# Reading a minibinder interface on a Sulfobacillus YcfA-like protein

The surface covered by this binder ran from the target's β-strands and histidine-bearing loops, past an exposed arginine, onto the face of a helix. The target was a YcfA-like protein from Sulfobacillus, and the binder was a helical design of 78 residues.

Target sequence: MTAREVLRKLKKLGFVIDHVSGSHYILIGPQHQRTVVPFHGSRDLRQGTLLAIIKQAQVSEEVFRQL

Starting binder: PPPSPEEAEDDEELKMLAEIARRSRNGAEAYITWARNEGLEPPRDLSPEEAERLFRSLVEALREHNEERRRRRRAAQQ

Modelled complex:
């Protein structure tokens, strides 16, 4: 799953981009949850990175993957 | 039983994260090292505490995922 796909899914969950710093997007969710998405274009995120983003977003992996 | 291909890949990622942690003075340095190994520019405005939280989140999320996968396998073998 690419960072672009992850950002699209976070937008569907109501996250907005707070700012960008280095190669990282900083997002804030509607319940004030904060998640950080590293971005190098079209490369797939590592599993650990993806799972950390999902955990920070406070959603189940199953739900997130189906968005 | 031998690990699935997905479990083996996850175990290798955890070993990589553990090595970075072992070589680093703290979690903030570990995150910076990890980001640079990935070809990422580290966030410039991240506090040391936030960088440590990001690194710990990588490790914890992957560990929890592996534990849940193994728990499901045991339940399916009853």

All structures and effects here were computed rather than measured, with each effect reflecting how a structure predictor rated the interface.

Initially, binder E13 in helix 1 and E38 in helix 2 met target R46. The following loop lay along target S21 to H24, and helix 3 crossed the target helix beginning at Q47. Each variant was made from the best binder so far, called the template, and all mutations refer to the binder.

## 1. L58M

L58M was predicted to bind better and became the template. In helix 3, leucine had touched target T49, whereas methionine reached G48 as well. Its flexible chain probably fitted the space over the glycine more closely, although binder E60 lost its salt bridge to target K55.

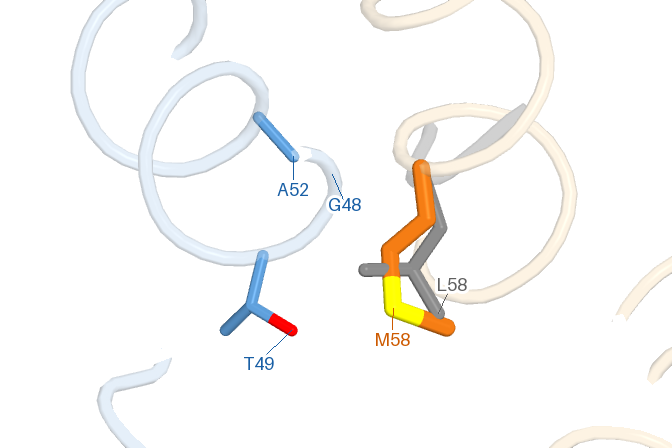
L58M beside target G48, T49 and A52, with the old side chain gray, the new one orange and target residues blue. These views use one predicted model apiece and draw its polar contacts as dashes; some don't hold up in repeat predictions, and the text doesn't count them.

## 2. D10E/M16S/L54K

D10E/M16S/L54K came out far behind in the prediction, with no reliable binding pose. Binder D10 had only grazed target Q47, but M16 had rested against target R46 and L54 against target V36. Shortening the methionine or placing a charge beside the valine could each have spoiled nonpolar packing.

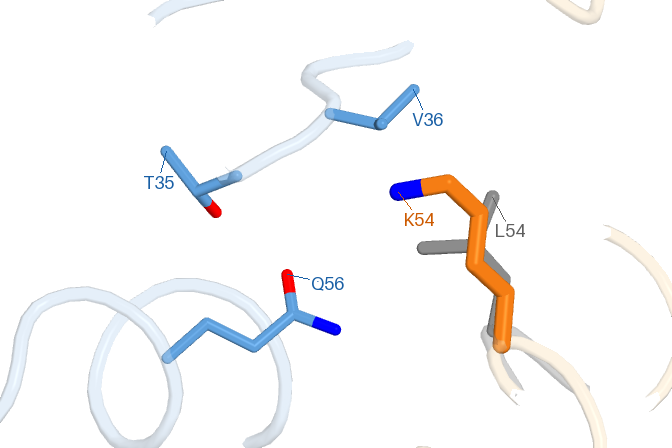
L54K overlaid on the template's pose, near target T35, V36 and Q56.

## 3. Y31L/A61M/L62I

Y31L/A61M/L62I was expected to reduce affinity sharply, and its placement was uncertain. Leucine could not reproduce the hydrogen bond from binder Y31 to target H24. In helix 3, extra bulk against target L51 or altered branching against Q47 and G48 may also have hurt.

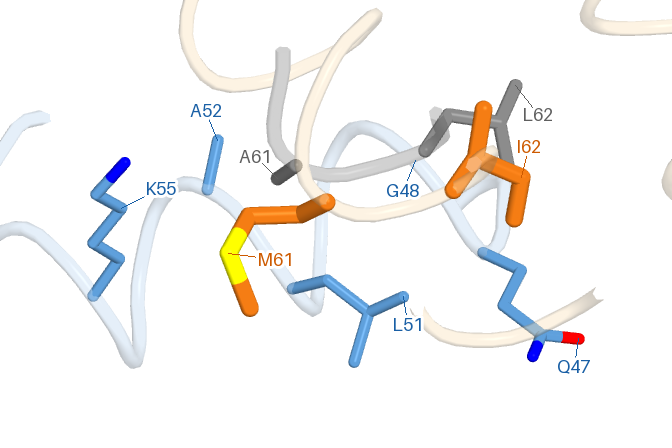
A61M and L62I with target Q47, G48, L51, A52 and K55.

## 4. E13K/E38K/A61L

E13K/E38K/A61L was computed to be highly unfavorable and gave no trustworthy complex. Both glutamates had flanked target R46, with E38 forming a salt bridge and E13 hydrogen bonding to the backbone of target G48. Lysines would plausibly repel that arginine, though the larger residue facing target L51 could have contributed.

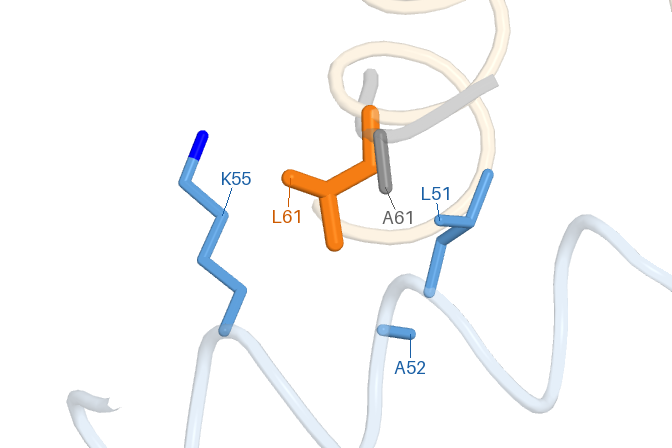
A61L superimposed on the template's pose, beside target L51, A52 and K55.

## 5. E41Y/L54K/L62A/R69L

Predicted binding was much worse for E41Y/L54K/L62A/R69L, which could not be placed with confidence. Binder E41 had bonded to target S23 through its backbone, and R69 had scarcely reached target Q47. That made the loss of the leucines, which had covered target V36, Q47 and G48, the likelier cause.

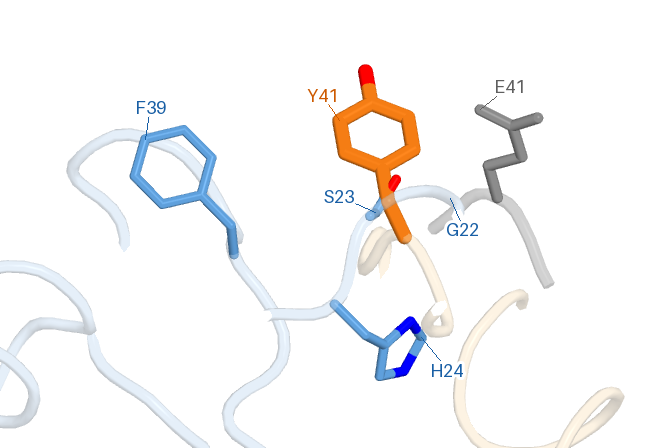
E41Y laid onto the template's pose, with target G22, S23, H24 and F39.

## 6. E13G/E38R/L54I/E64D

E13G/E38R/L54I/E64D was expected to be a far weaker binder, and its pose was unresolved. The acids around target R46 were again removed, one giving way to a positive charge, which suggested an electrostatic penalty. However, the side chain on target V36 was also reshaped, and the acid paired with target K55 was shortened.

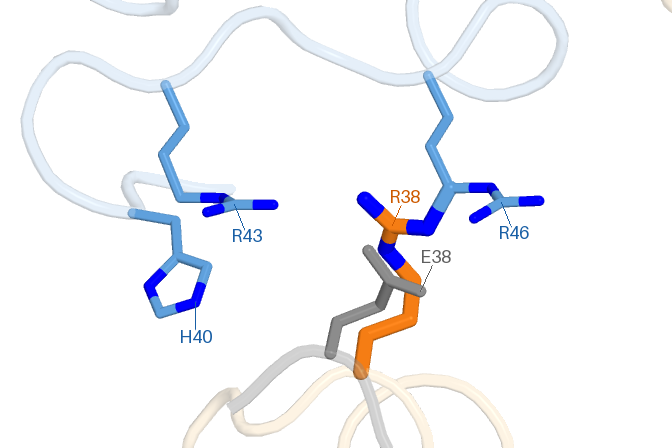
E38R near target H40, R43 and R46.

## 7. A61M/H65I

A61M/H65I came out behind in the prediction. Both helix 3 positions still touched target L51, but isoleucine lacked the histidine's hydrogen bond to target Q47, and binder M58 slipped off target T49. New contacts elsewhere apparently did not compensate.

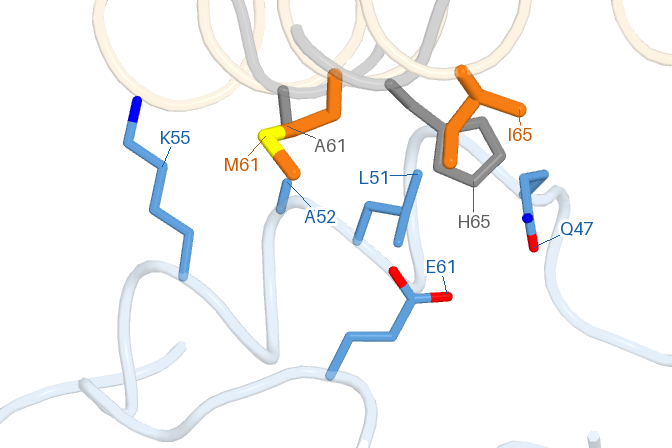
H65I and A61M among target Q47, L51, A52, K55 and E61.

## 8. R44P

R44P left predicted binding about the same and was not kept. In the binder loop, a backbone hydrogen bond to target S21 gave way to proline packing against the same serine, seemingly an even trade.

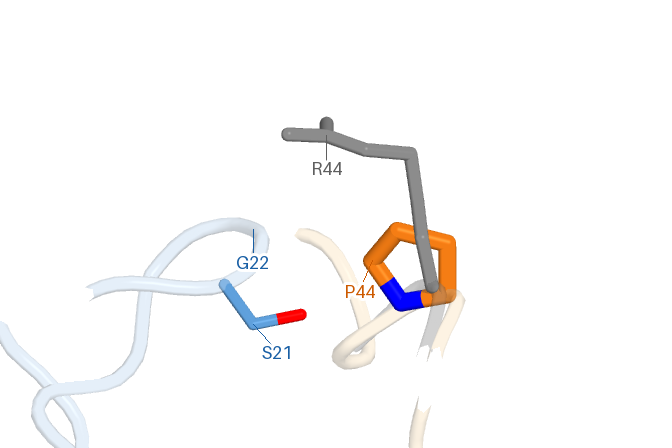
R44P next to target S21 and G22.

## 9. E41K/E50F/M58Y/L62K

E41K/E50F/M58Y/L62K was predicted to bind worse. Binder K41 preserved the backbone pairing with target S23, and F50 replaced a salt bridge to target R34 with packing on R34 and V36. Binder Y58 added target A52, while K62 lost target Q47. Binder E13 and E38 also gave up hydrogen bonds, and M16 left target R46, so the altered helix 3 may have unsettled the neighboring patch.

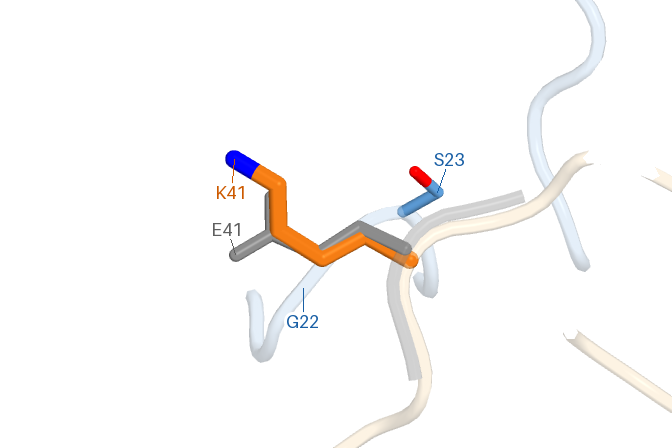
E41K alongside target G22 and S23.

## 10. A18R/L46F

A18R/L46F was computed to be favorable, and both mutations were carried forward. Binder position 18 made no lasting target contact before or after. Loop residue L46 had made none either, but phenylalanine reached target I26, R34 and V36. Aromatic coverage of this largely nonpolar strand surface was the likeliest benefit, though binder D10 and E13 also gained packing on target Q47.

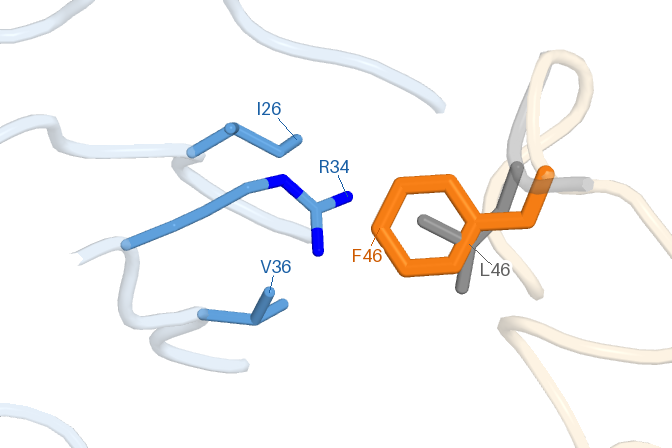
L46F with target I26, R34 and V36.

## 11. R44P

On the updated template, R44P again came out level in the prediction and was set aside. It made the same exchange at target S21, which binder P43 now also touched, while binder D10 lost target Q47.

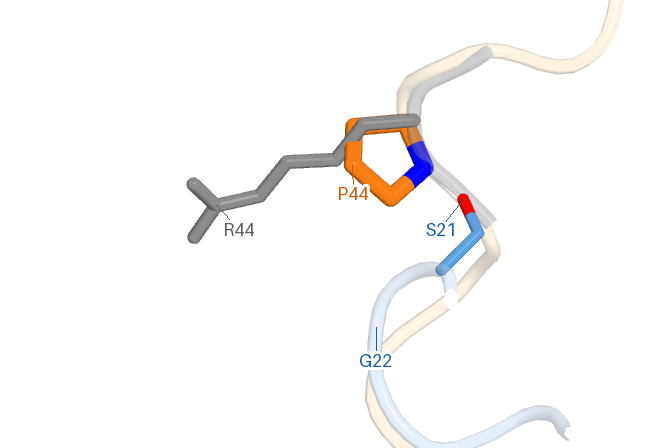
R44P beside target S21 and G22.

## 12. L40I/S57T

L40I/S57T was expected to enhance affinity and became the template. In the loop, isoleucine kept target S23 and H40 but exchanged P38 for H24. In helix 3, serine had only brushed the target, whereas threonine settled against its A52 and K55. The added methyl group may have tightened the fit between the helices, as binder M58 and H65 also gained packing, but neither mutation was tested alone.

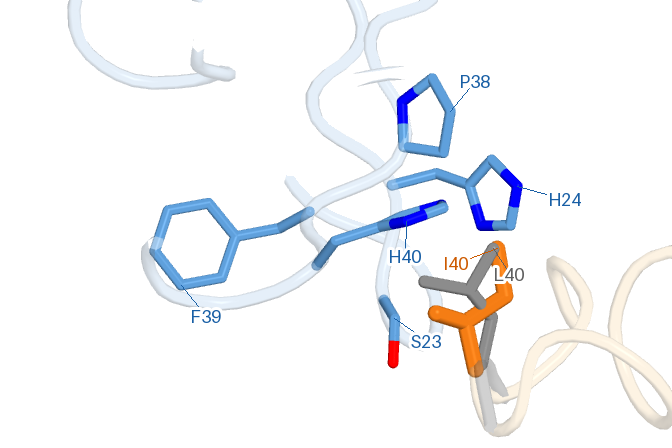
L40I among target S23, H24, P38, F39 and H40.

## 13. D11Q/K15R/R44P/R63A

D11Q/K15R/R44P/R63A came out ahead in the prediction, and the whole set was retained. Only position 44 steadily touched the target, again swapping a hydrogen bond for packing on target S21. Since that swap had been neutral on earlier templates, the contacts did not explain the gain.

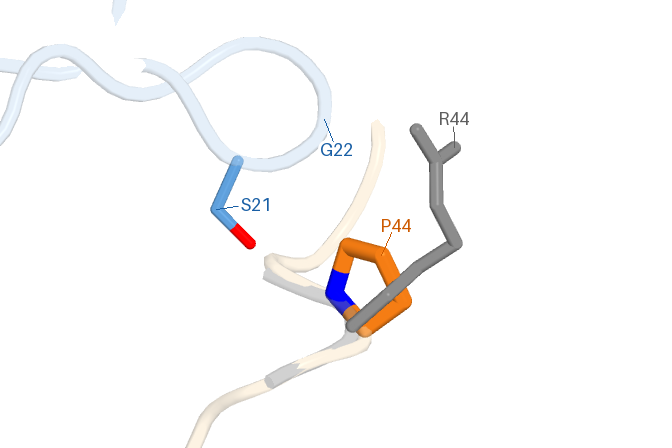
R44P with target S21 and G22.

## 14. A35L

A35L was computed to be roughly neutral, so the template stayed. The larger helix 2 side chain reached target H24, but binder Y31 stopped packing there and E41 lost a hydrogen bond to target S23. Leucine seemed merely to displace existing interactions.

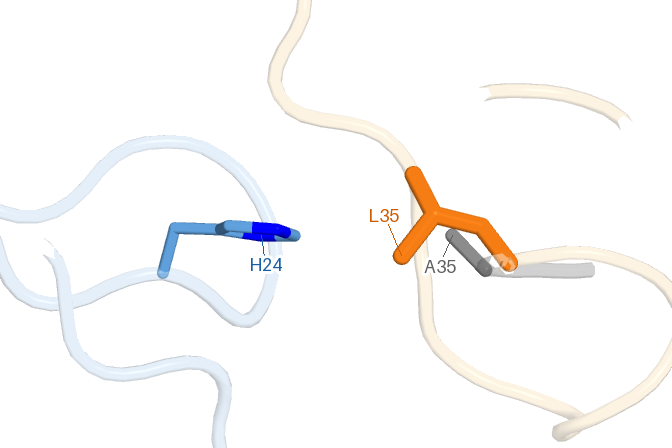
A35L beside target H24.

## 15. E13D/Y31Q/E38D/I40Y

A large drop in affinity was predicted for E13D/Y31Q/E38D/I40Y, with no dependable pose. The aspartates kept their charge but perhaps fell short of target R46 and the backbone of Q47 and G48. Removing the aromatic ring from target H24, or crowding target P38 and H40 with tyrosine, was an equally possible cause.

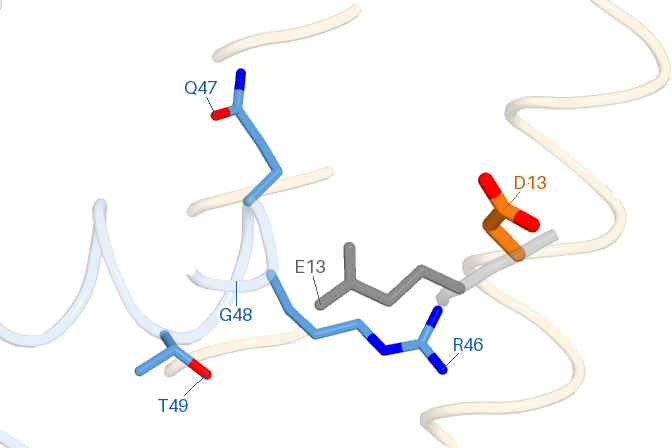
E13D overlaid on the template's pose, near target R46, Q47, G48 and T49.

## 16. N37Q/E50Q/A51L

N37Q/E50Q/A51L was expected to be a stronger binder and became the template. None of the new side chains held a steady target contact, and the salt bridge from binder E50 to target R34 disappeared. The benefit may have been indirect: binder M58 regained target T49, T57 shifted from target K55 to Q56, and I40 moved from target P38 to S23.

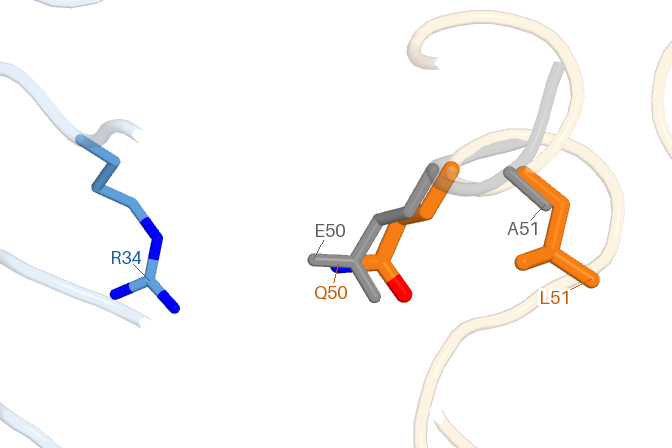
E50Q and A51L near target R34.

## 17. E41K/P43I/F46D/A61G

E41K/P43I/F46D/A61G was computed to be unfavorable. Binder K41 kept the backbone bonds, but I43 lost target S21 and G61 hardly reached target L51. Binder D46 formed a salt bridge with target R34 in place of the ring's packing on I26 and V36, and binder L54 left that valine too. The new charge pair probably could not repay the lost nonpolar contact.

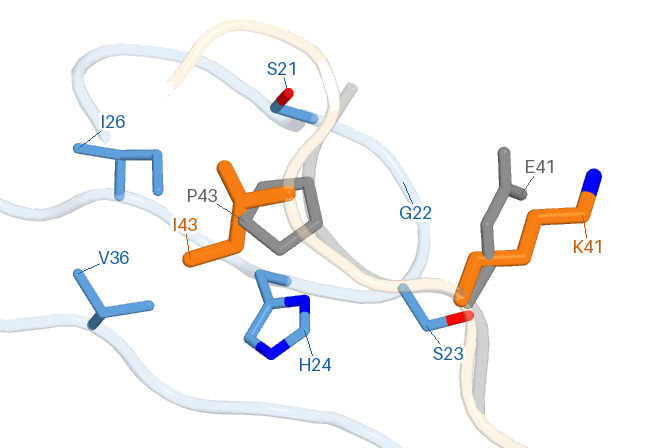
E41K and P43I with target S21, G22, S23, H24, I26 and V36.

## The resulting design and the target's preferences

Variant 16 was the best overall and was predicted to bind far better than the start. It carried D11Q/K15R/A18R/N37Q/L40I/R44P/L46F/E50Q/A51L/S57T/L58M/R63A.

Final binder: PPPSPEEAEDQEELRMLREIARRSRNGAEAYITWARQEGIEPPPDFSPEQLERLFRTMVEALAEHNEERRRRRRAAQQ

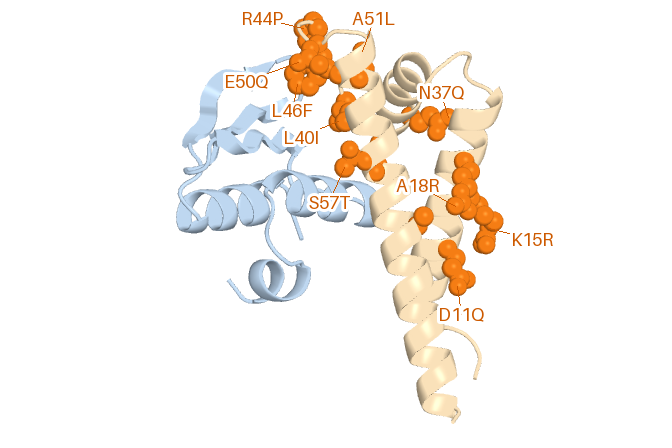
The final complex, with the target pale blue, the binder pale orange and side chains that differ from the start as orange spheres.

The predictions favored glutamates at binder positions 13 and 38 around target R46, and hydrogen-bonding rings at Y31 and H65 for target H24 and Q47, respectively. In the loop, they favored backbone pairing from position 41 to target S23, D45 bonded to target H19 and S21, I40 against target H40, and an aromatic residue at 46 over target I26 and V36. Along helix 3, the preferred face was largely nonpolar, with L54 on target V36 and T57, M58, A61 and L62 against the target helix. Only methionine at 58 was isolated as a gain.

Variants fell behind when they reversed or shortened the acids at binder positions 13 and 38, replaced Y31, resized A61, or put charges at 46, 54 or 62, although those mutations always came in groups. A salt bridge to target R34 appeared dispensable, and the predictions favored keeping the nonpolar patch beside it covered.